A phenylalanine at the end of a helix, with leucine and valine nearby and charged side chains around them, marks the site we will be looking at. It belongs to our target, a LysR-family DNA-binding transcriptional regulator from Hyphomicrobiales.

Here is the target sequence: MDRIEALQTFIRVMEAGSFTQAADDLGLGQPAISKRIALLEAEFRCRLFVRTTRKLRPTPEADRVLKYAKDIVALLESAGAPTQSRIGNPSGTLRMTVPTSFGRFFFREIFAEYTRRYPDVRLDVSFTEQFVDLIETGTELAIRIGSLNSSSLVARRVGTIKRLLVAAPALLARHQVPSLPDHLRRMPCVTYSRLSQKNQWTFESETGRYVVDIAPAMTCDDADVMTLAALEGIGVAVLPNWCTVEHIAAGRLVHVLPDFVVPPLPMHIVYPDPQWMSHRARLFRDLIIERADVFALA

And here is the starting design, a helical minibinder of 85 residues: GGDDDDEEELRRLLREFRRRMYPIVHGDELRSEELRREFAEEARRLGLPFDEEFLERKRREFRELAEAMFEWFAEAMRDYLAARR

Predicted complex (target, then binder):
């Protein structure tokens, strides 16, 4: 039993303003509500409610208990203990930011699946490559690809993003197909502005590490737009593997320099404080971790 | 293993809860002007004089409530961690 259930019941009664409404909210009979409250009163050695007419009223002690009860629930949730959110379906608005290409390619496996499992949660997702201020924007978690800023945010690595060098066949017809990284110096390139060395590409092979300074024909901060630029023949691009798979299979993009590996990028899930993470946010984090192999294989 | 991780987690959670409750039990919050105003309003509603005897009794009662809530949390969390295993 459930001391936790008794506290949650108390919180619901205080919020609803009546035992009857709280009983309806929790799917319980009113005698069950009264029993849980009586147990809590015995544990706290105080009265939480008094009957003045046919109506129950909270005591000053109940107001004081409520003030700290929500902090207690938050601590219990951080430990994974059953709370009102866990006893019932999780609910509320989960605000997050996600890279655009991740959202598009993994929509079914992550966002549709989350919604199927937890239909009472409203997702409010900003699909952007930009790192937003989580606290200022009220964002509960973010998915971030690449090196993280030096910050006080908690980051959990959830995957490694394979990248490929690709180009449209039409571009390769106008320029000699590169067989060595140095050949890229003579080609137009599409660069990603979110990397610290955006005009310098690194490759690894059996013979060693190669660093090439390239001349950008276009610089851009979104992998989906970079994919479009590559498809239109604007330049050679380094893209997440998931952006390239269908286009390579269809012959719209060619894997360039296949013997020279582009270093992968880390992927993290980032949040302000694991102890104060909401139940809905924790469930989303757990789904990402559960599906981590999907990102590595794509 | 798992028992050691559970005990360490329990100690962490008890420290966090104790840290939250400490200002109430022993610190400035128990004697805060906000709480004093709440006790004064309570005295008015009950038709009782708001004197030092009333104030000290309410402070003692609130401290006792905070201690009961800490004991309750420790037991709830211990039971949860044991059942989770």
């Amino acid at each position: 039993m459930d001391r936790i259930e008794a506290l949650q019941t108390f919180i619901r009664v205080m919020e609803a303003g009546s035992f009857t409404q709280a009983a309806d909210d929790l799917g319980l009979g009113q005698p069950a509500i009264s029993k849980r409250i009586a147990l809590l009163e015995a544990e706290f050695r105080c009265r939480l409610f008094v009957r003045t007419t046919r109506k129950l009223r909270p005591t000053p002690e109940a107001d004081r208990v409520l003030k700290y009860a929500k902090d207690i629930v938050a601590l219990l949730e951080s430990a994974g203990a059953p709370t009102q959110s866990r006893i019932g379906n999780p609910s509320g608005t989960l605000r997050m930011t996600v890279p655009t290409s991740f959202g598009r390619f993994f929509f079914r496996e992550i966002f549709a699946e989350y919604t199927r499992r937890y239909p009472d949660v409203r997702l409010d997702v900003s699909f952007t490559e930009q790192f937003v201020d989580l606290i200022e924007t009220g964002t509960e978690l973010a998915i971030r690809i690449g090196s993280l800023n030096s910050s006080s945010l908690v980051a959990r690595r959830v995957g490694t993003i394979k990248r490929l060098l690709v180009a449209a066949p039409a571009l390769l017809a106008r320029h000699q197909v590169p067989s060595l990284p140095d050949h890229l110096r003579r080609m137009p390139c599409v660069t990603y502005s979110r990397l610290s060395q955006k005009n310098q590409w690194t490759f690894e092979s059996e013979t060693g590490r190669y660093v090439v300074d390239i001349a950008p024909a276009m610089t851009c901060d979104d992998a989906d737009v970079m994919t479009l630029a590559a498809l239109e023949g604007i330049g050679v691009a380094v893209l997440p593997n998931w952006c390239t798979v269908e286009h390579i299979a269809a012959g719209r993009l060619v894997h360039v320099l296949p013997d020279f590996v582009v270093p992968p990028l880390p992927m993290h899930i980032v949040y302000p404080d694991p102890q104060w993470m909401s139940h809905r946010a924790r469930l989303f984090r757990d789904l990402i971790i559960e599906r981590a192999d999907v990102f590595a294989l794509a | 293993g798992g028992d050691d991780d559970d005990e360490e987690e329990l100690r962490r959670l008890l420290r966090e809860f104790r840290r939250r409750m400490y200002p109430i039990v022993h610190g400035d919050e128990l004697r805060s002007e906000e709480l004093r105003r709440e006790f004064a309003e309570e005295a008015r509603r009950l038709g009782l004089p708001f004197d030092e005897e009333f104030l000290e009794r309410k402070r003692r009662e609130f401290r006792e409530l905070a201690e009961a809530m800490f004991e309750w949390f420790a037991e709830a969390m211990r039971d949860y961690l044991a059942a989770r295993r």

The structures and changes in binding you will hear about were all computed, never measured.

That phenylalanine is the target's F44. The binder's third helix lay across it and continued past target I72 and L76, while its first helix met target Y68, D71 and L75. Each trial began from the best design so far, which I will call the working design.

## Trial 1: L65→R

Computationally, the binder carrying L65→R bound far less favorably than the starting design. This third-helix leucine had rested against target F44, E61 and V65, and with arginine no reliable pose emerged. Even with a glutamate close by, the spot was probably too greasy for a charge.

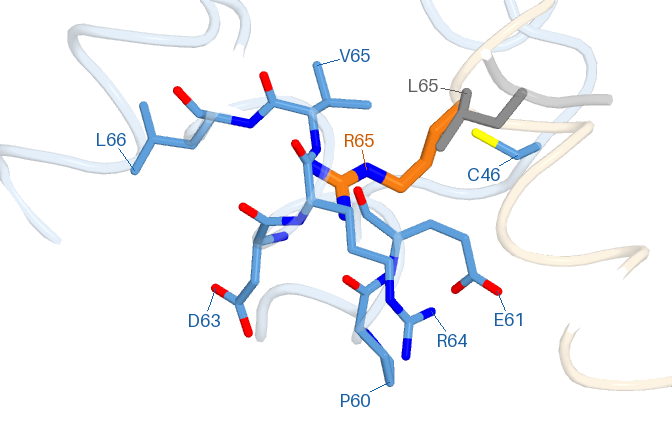
L65→R laid onto the earlier pose, with the old side chain gray, the new one orange, and target residues including E61, R64 and V65 blue. Here and below, any dashes link polar atoms that lie close in one sampled model; the description keeps to bonds found in a majority of the models.

## Trial 2: M69→I + E75→Q

The M69→I + E75→Q variant looked, in the prediction, like neither a better nor a worse binder than the working design. On the third helix, isoleucine kept methionine's contacts with target F44 and V65 but lost Y68, while glutamine leaned on target R3 as glutamate had. Enough of the packing apparently survived, but neither substitution was kept.

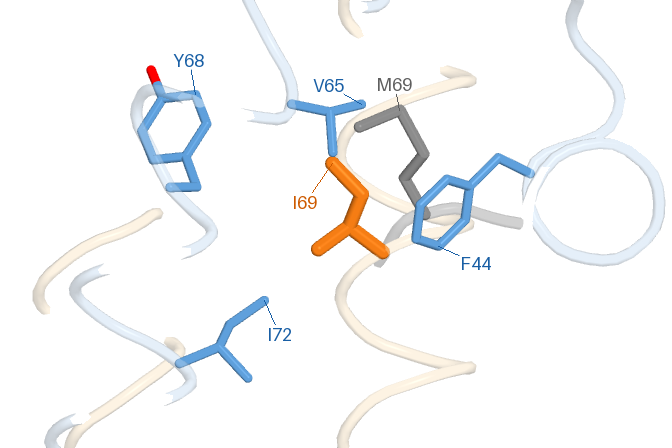
M69→I with target F44, V65, Y68 and I72.

## Trial 3: W72→D

Consider W72→D. Relative to the working design, predicted affinity was lowered. The third-helix tryptophan had spread across target R3, I4, L7, L40, E43 and F44. Aspartate held none of them steadily, and the binder took a different pose. A small, charged group presumably could not cover that largely nonpolar surface.

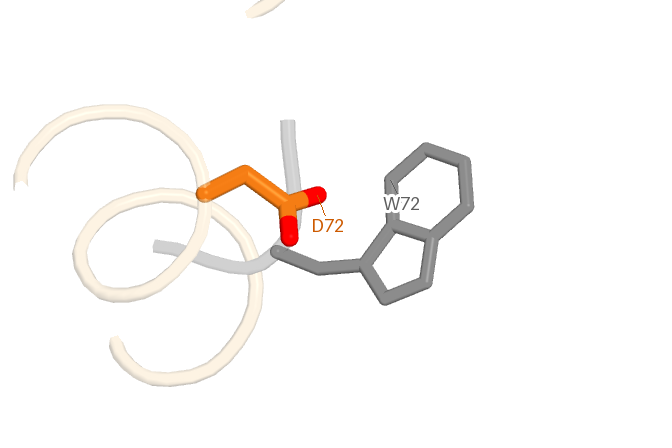
W72→D, with the old binder laid onto the new pose and no target residue near enough to draw.

## Trial 4: L13→I

According to the prediction, the L13→I variant bound much as the working design did. Either side chain reached from the first helix to target A79, so the position of the branch seemed to matter little. Leucine stayed.

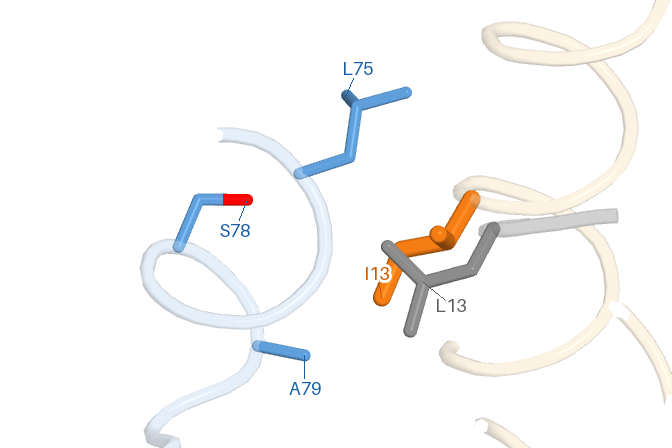
L13→I with target L75, S78 and A79.

## Trial 5: F73→M

Computationally, the binder carrying F73→M compared unfavorably with the working design. The third-helix phenylalanine had covered target I72, L75 and L76. In a shifted pose, methionine met target L7, Y68, A69 and I72, and binder Y80 and R84 lost hydrogen bonds to the target backbone at G80 and A79. The rigid ring may have held the helix in register better than a flexible chain could.

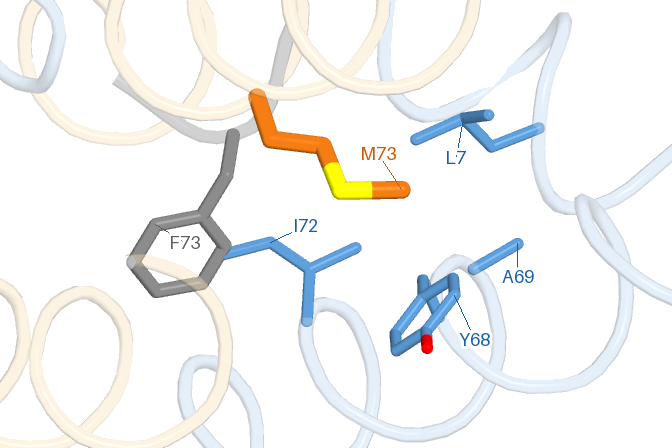
F73→M with target L7, Y68, A69 and I72, the old binder laid onto the new pose.

## Trial 6: L13→V + R20→F

The L13→V + R20→F variant was modelled as a far worse binder than the working design. On the first helix, binder L13 had touched target A79, and binder R20 had formed a salt bridge with target D71. The variant could not be placed with confidence. Losing the charge pair is a plausible cause, but we cannot separate it from shortening the leucine.

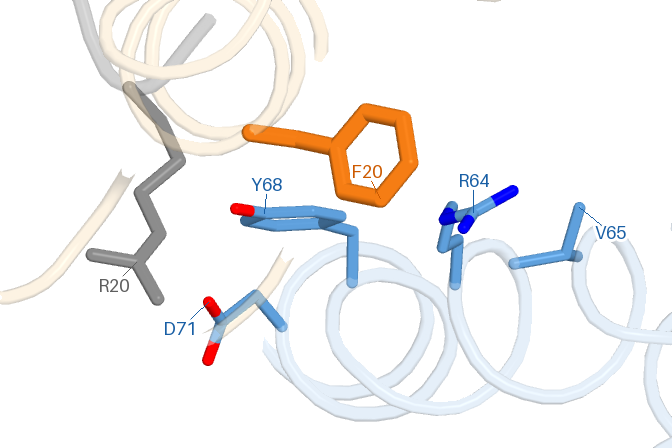
R20→F laid onto the earlier pose, with target R64, V65, Y68 and D71.

## Trial 7: M69→K

Now take M69→K. Predicted affinity fell far below that of the working design. Methionine had nestled among target F44, V65 and Y68, whereas lysine gave no trustworthy pose. Since isoleucine had been tolerated here in trial 2, the likely trouble was burying a charge away from water.

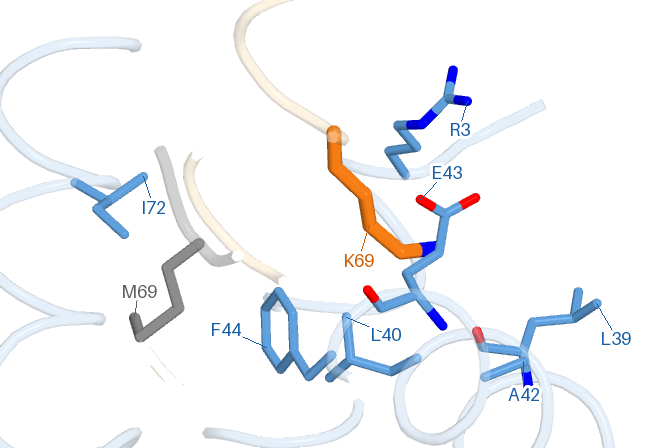
M69→K laid onto the earlier pose, with target residues including L40, E43, F44 and I72.

## Trial 8: E9→D

The prediction had the E9→D variant binding about as well as the working design. This first-helix glutamate had only grazed target A79, and the shorter aspartate made no lasting contact. There was apparently little to lose, and the substitution was not kept.

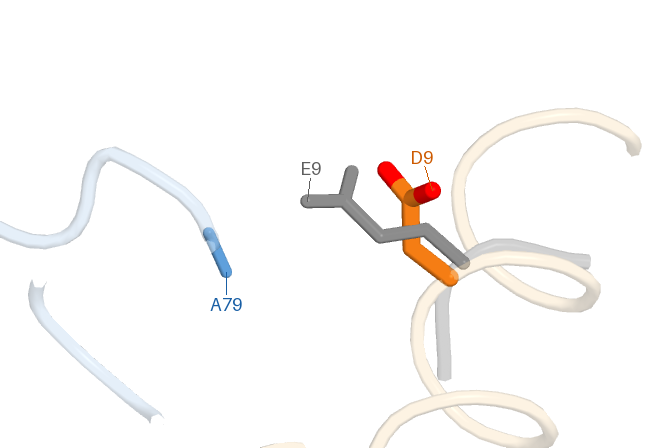
E9→D with target A79.

## Trial 9: E16→Y

In the computation, the binder carrying E16→Y bound far less favorably than the working design. The first-helix glutamate had lain against target L75, and with tyrosine no convincing pose was found. You might expect a ring to suit a leucine neighbor. Perhaps it was too bulky, but the contacts do not settle the matter.

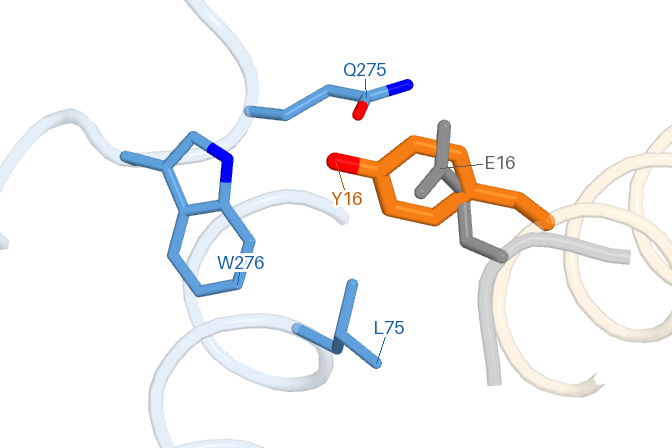
E16→Y laid onto the earlier pose, with target L75, Q275 and W276.

## Trial 10: E64→Q

As modelled, the E64→Q variant looked like much the same binder as the working design. The third-helix glutamate had just brushed target R45, and its neutral counterpart found no steady partner. That charge seemed to contribute little, and the working design stood.

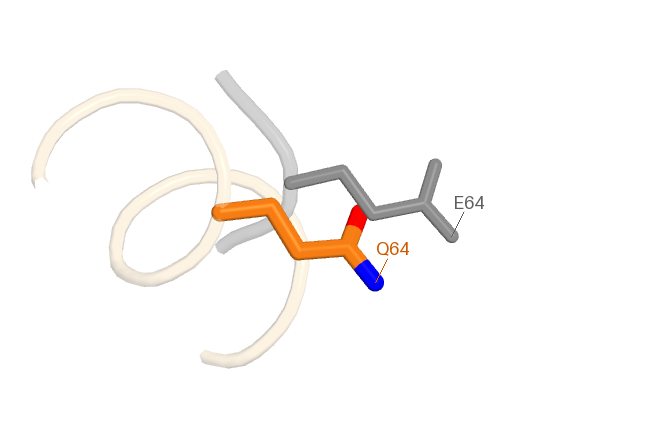
E64→Q, with no target residue near enough to draw.

## Trial 11: Y80→R + R84→K

Consider Y80→R + R84→K, at the end of the third helix. Predicted affinity stayed about level with the working design. Tyrosine had lain along target G80, A81 and P82, hydrogen bonding to the backbone of the first two, while the new arginine rested on target I4 and A81. Binder R84 had hydrogen bonded to the backbone of target A79, whereas lysine scarcely reached target G80. Either those bonds were worth little or the new packing compensated. Neither substitution went forward.

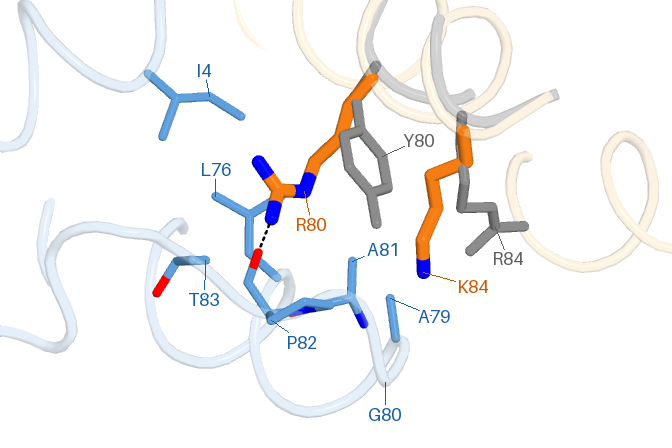
Y80→R + R84→K with target residues including I4, A79, G80, A81 and P82.

## Trial 12: W72→L

According to the prediction, the W72→L variant bound worse than the working design. Leucine retained target R3, L7 and F44 but gave up I4, L40 and E43. The pose shifted, and the salt bridge to target R3 passed from binder D79 to binder E75. Being hydrophobic was seemingly not enough for a pocket that had held a broad, flat ring system.

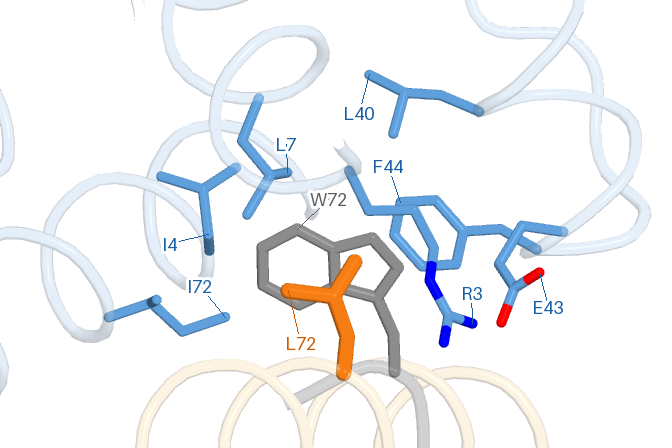
W72→L with target R3, I4, L7, L40, E43, F44 and I72.

## Trial 13: I24→L

Computationally, the binder carrying I24→L bound more favorably than the working design, and it took over that role. Both side chains reached from the first helix to target Y68. Elsewhere, binder W72 gained a hydrogen bond to target E43, and binder E42 no longer sat near the like charge of target E61. Against that, binder K58 lost its salt bridge with target E61, and binder F62 left target Y68. Leucine generally suits a helix better than isoleucine and may have fitted the tyrosine more comfortably, though the contacts point to no single cause.

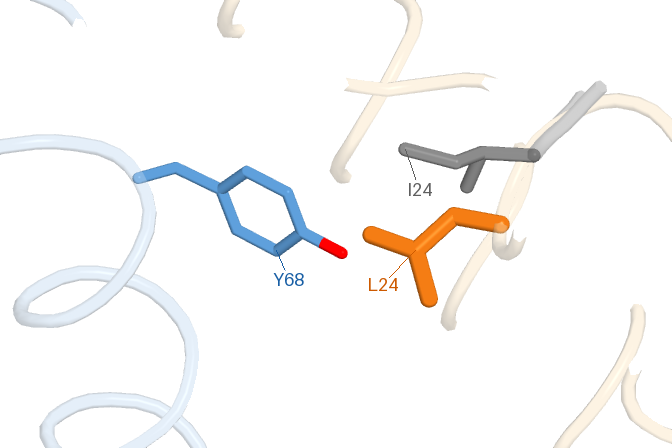
I24→L with target Y68.

## Trial 14: E38→A

The E38→A variant looked, by prediction, like a far better binder than the working design. On the second helix, glutamate had made no steady contact, whereas alanine settled against target P60. Binder F17 picked up target Y68 and D71, and binder E29 gained a salt bridge with target R64, although the third helix lost some packing on target R3, L40 and R64.

Target P60 adjoins the acidic E61, so a small, uncharged side chain probably let the binder's helix approach more easily. The substitution was carried forward with I24→L.

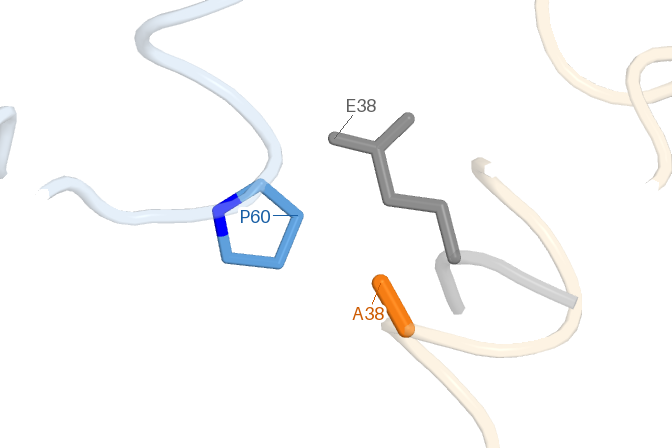
E38→A with target P60, the old binder laid onto the new pose.

## Trial 15: F70→L + W72→F

Take F70→L + W72→F, both on the third helix. Relative to the working design, predicted affinity was raised, and both were kept. Binder position 70 had no steady target contact before or after. At position 72, phenylalanine held on to target R3, L7, E43 and F44, let go of I4 and I72, and reached L40. Binder A76 also met target L76, while binder M69 lost target V65.

Set beside aspartate and leucine, this suggests that the pocket favored an aromatic ring. But neither substitution was tried alone, so the credit belongs to the pair.

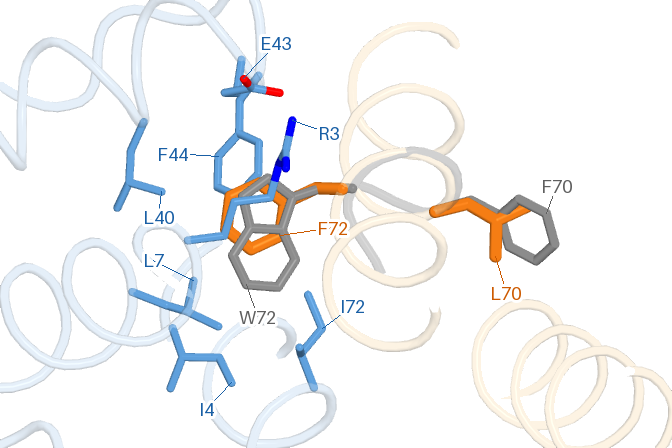
F70→L + W72→F with target R3, I4, L7, L40, E43, F44 and I72.

## Trial 16: S32→T

The prediction had the S32→T variant binding far worse than the working design. This loop serine had hydrogen bonded to target R64, and threonine, despite its own hydroxyl, made no stable contact. The salt bridge from binder E29 to target K67 also went, as did the packing of binder F39 and L65 on target E61 and C46, respectively. One extra methyl group may have been enough to reshape the loop.

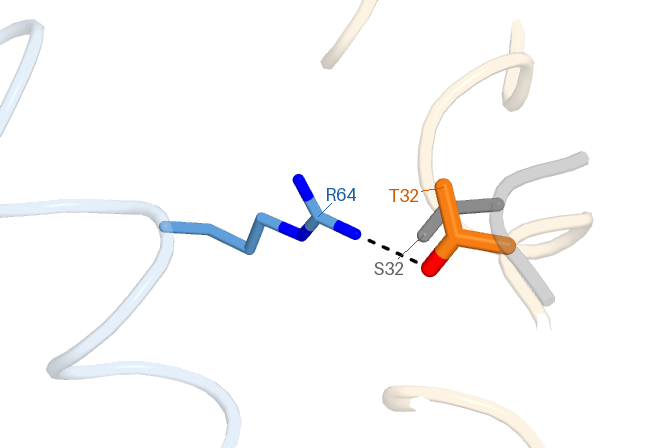
S32→T with target R64.

## Trial 17: F73→V

Computationally, the binder carrying F73→V bound less favorably than the working design. Where phenylalanine had spanned target I72, L75 and L76, valine reached only I72. Further along the helix, binder A76 lost target L76, and binder Y80 lost its hold on target A79. As with methionine, a smaller nonpolar side chain seemed unable to replace the ring.

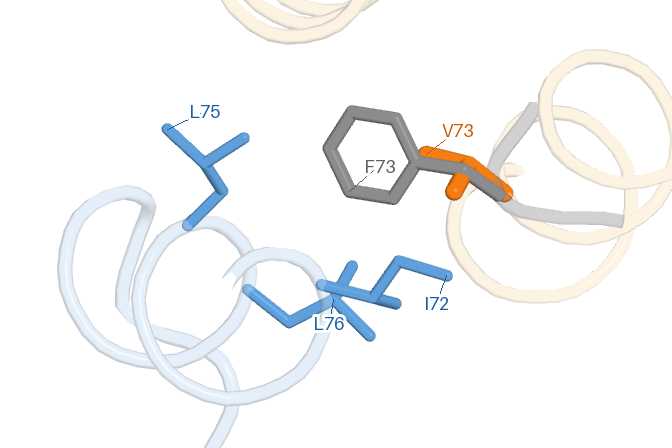
F73→V with target I72, L75 and L76.

## What the target wanted

The best design overall came from trial 15 and carried I24→L + E38→A + F70→L + W72→F. It was predicted to bind far better than the start, with a confidently modelled interface.

Here is its sequence: GGDDDDEEELRRLLREFRRRMYPLVHGDELRSEELRRAFAEEARRLGLPFDEEFLERKRREFRELAEAMLEFFAEAMRDYLAARR

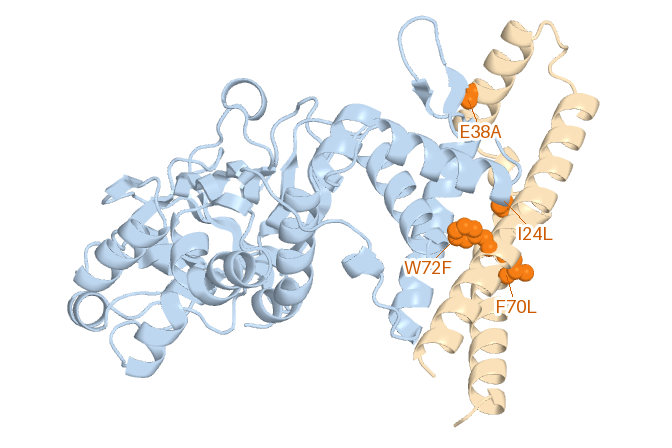
The whole final complex, with the target pale blue, the binder pale orange, and side chains that differ from the start as orange spheres.

So what should you take away? The predictions favored a nonpolar face on the binder's third helix, with uncharged, hydrophobic side chains at 65 and 69 against target F44, an aromatic ring at 72 among target L7, L40 and F44, and phenylalanine at 73 across target I72, L75 and L76. Around that core, they favored binder L24 on target Y68, a small alanine at 38 on target P60, and serine at 32 bonded to target R64. The best design also paired binder R20 with target D71, and binder E29 with target R64 and K67, though neither position was tested alone.

They went against charges in the binder's core, nonaromatic replacements at 72 or 73, tyrosine at 16, threonine at 32, and the pair L13→V + R20→F. The other substitutions toward the binder's edges, at 9, 13, 64, 75, 80 and 84, left predicted binding about where it was.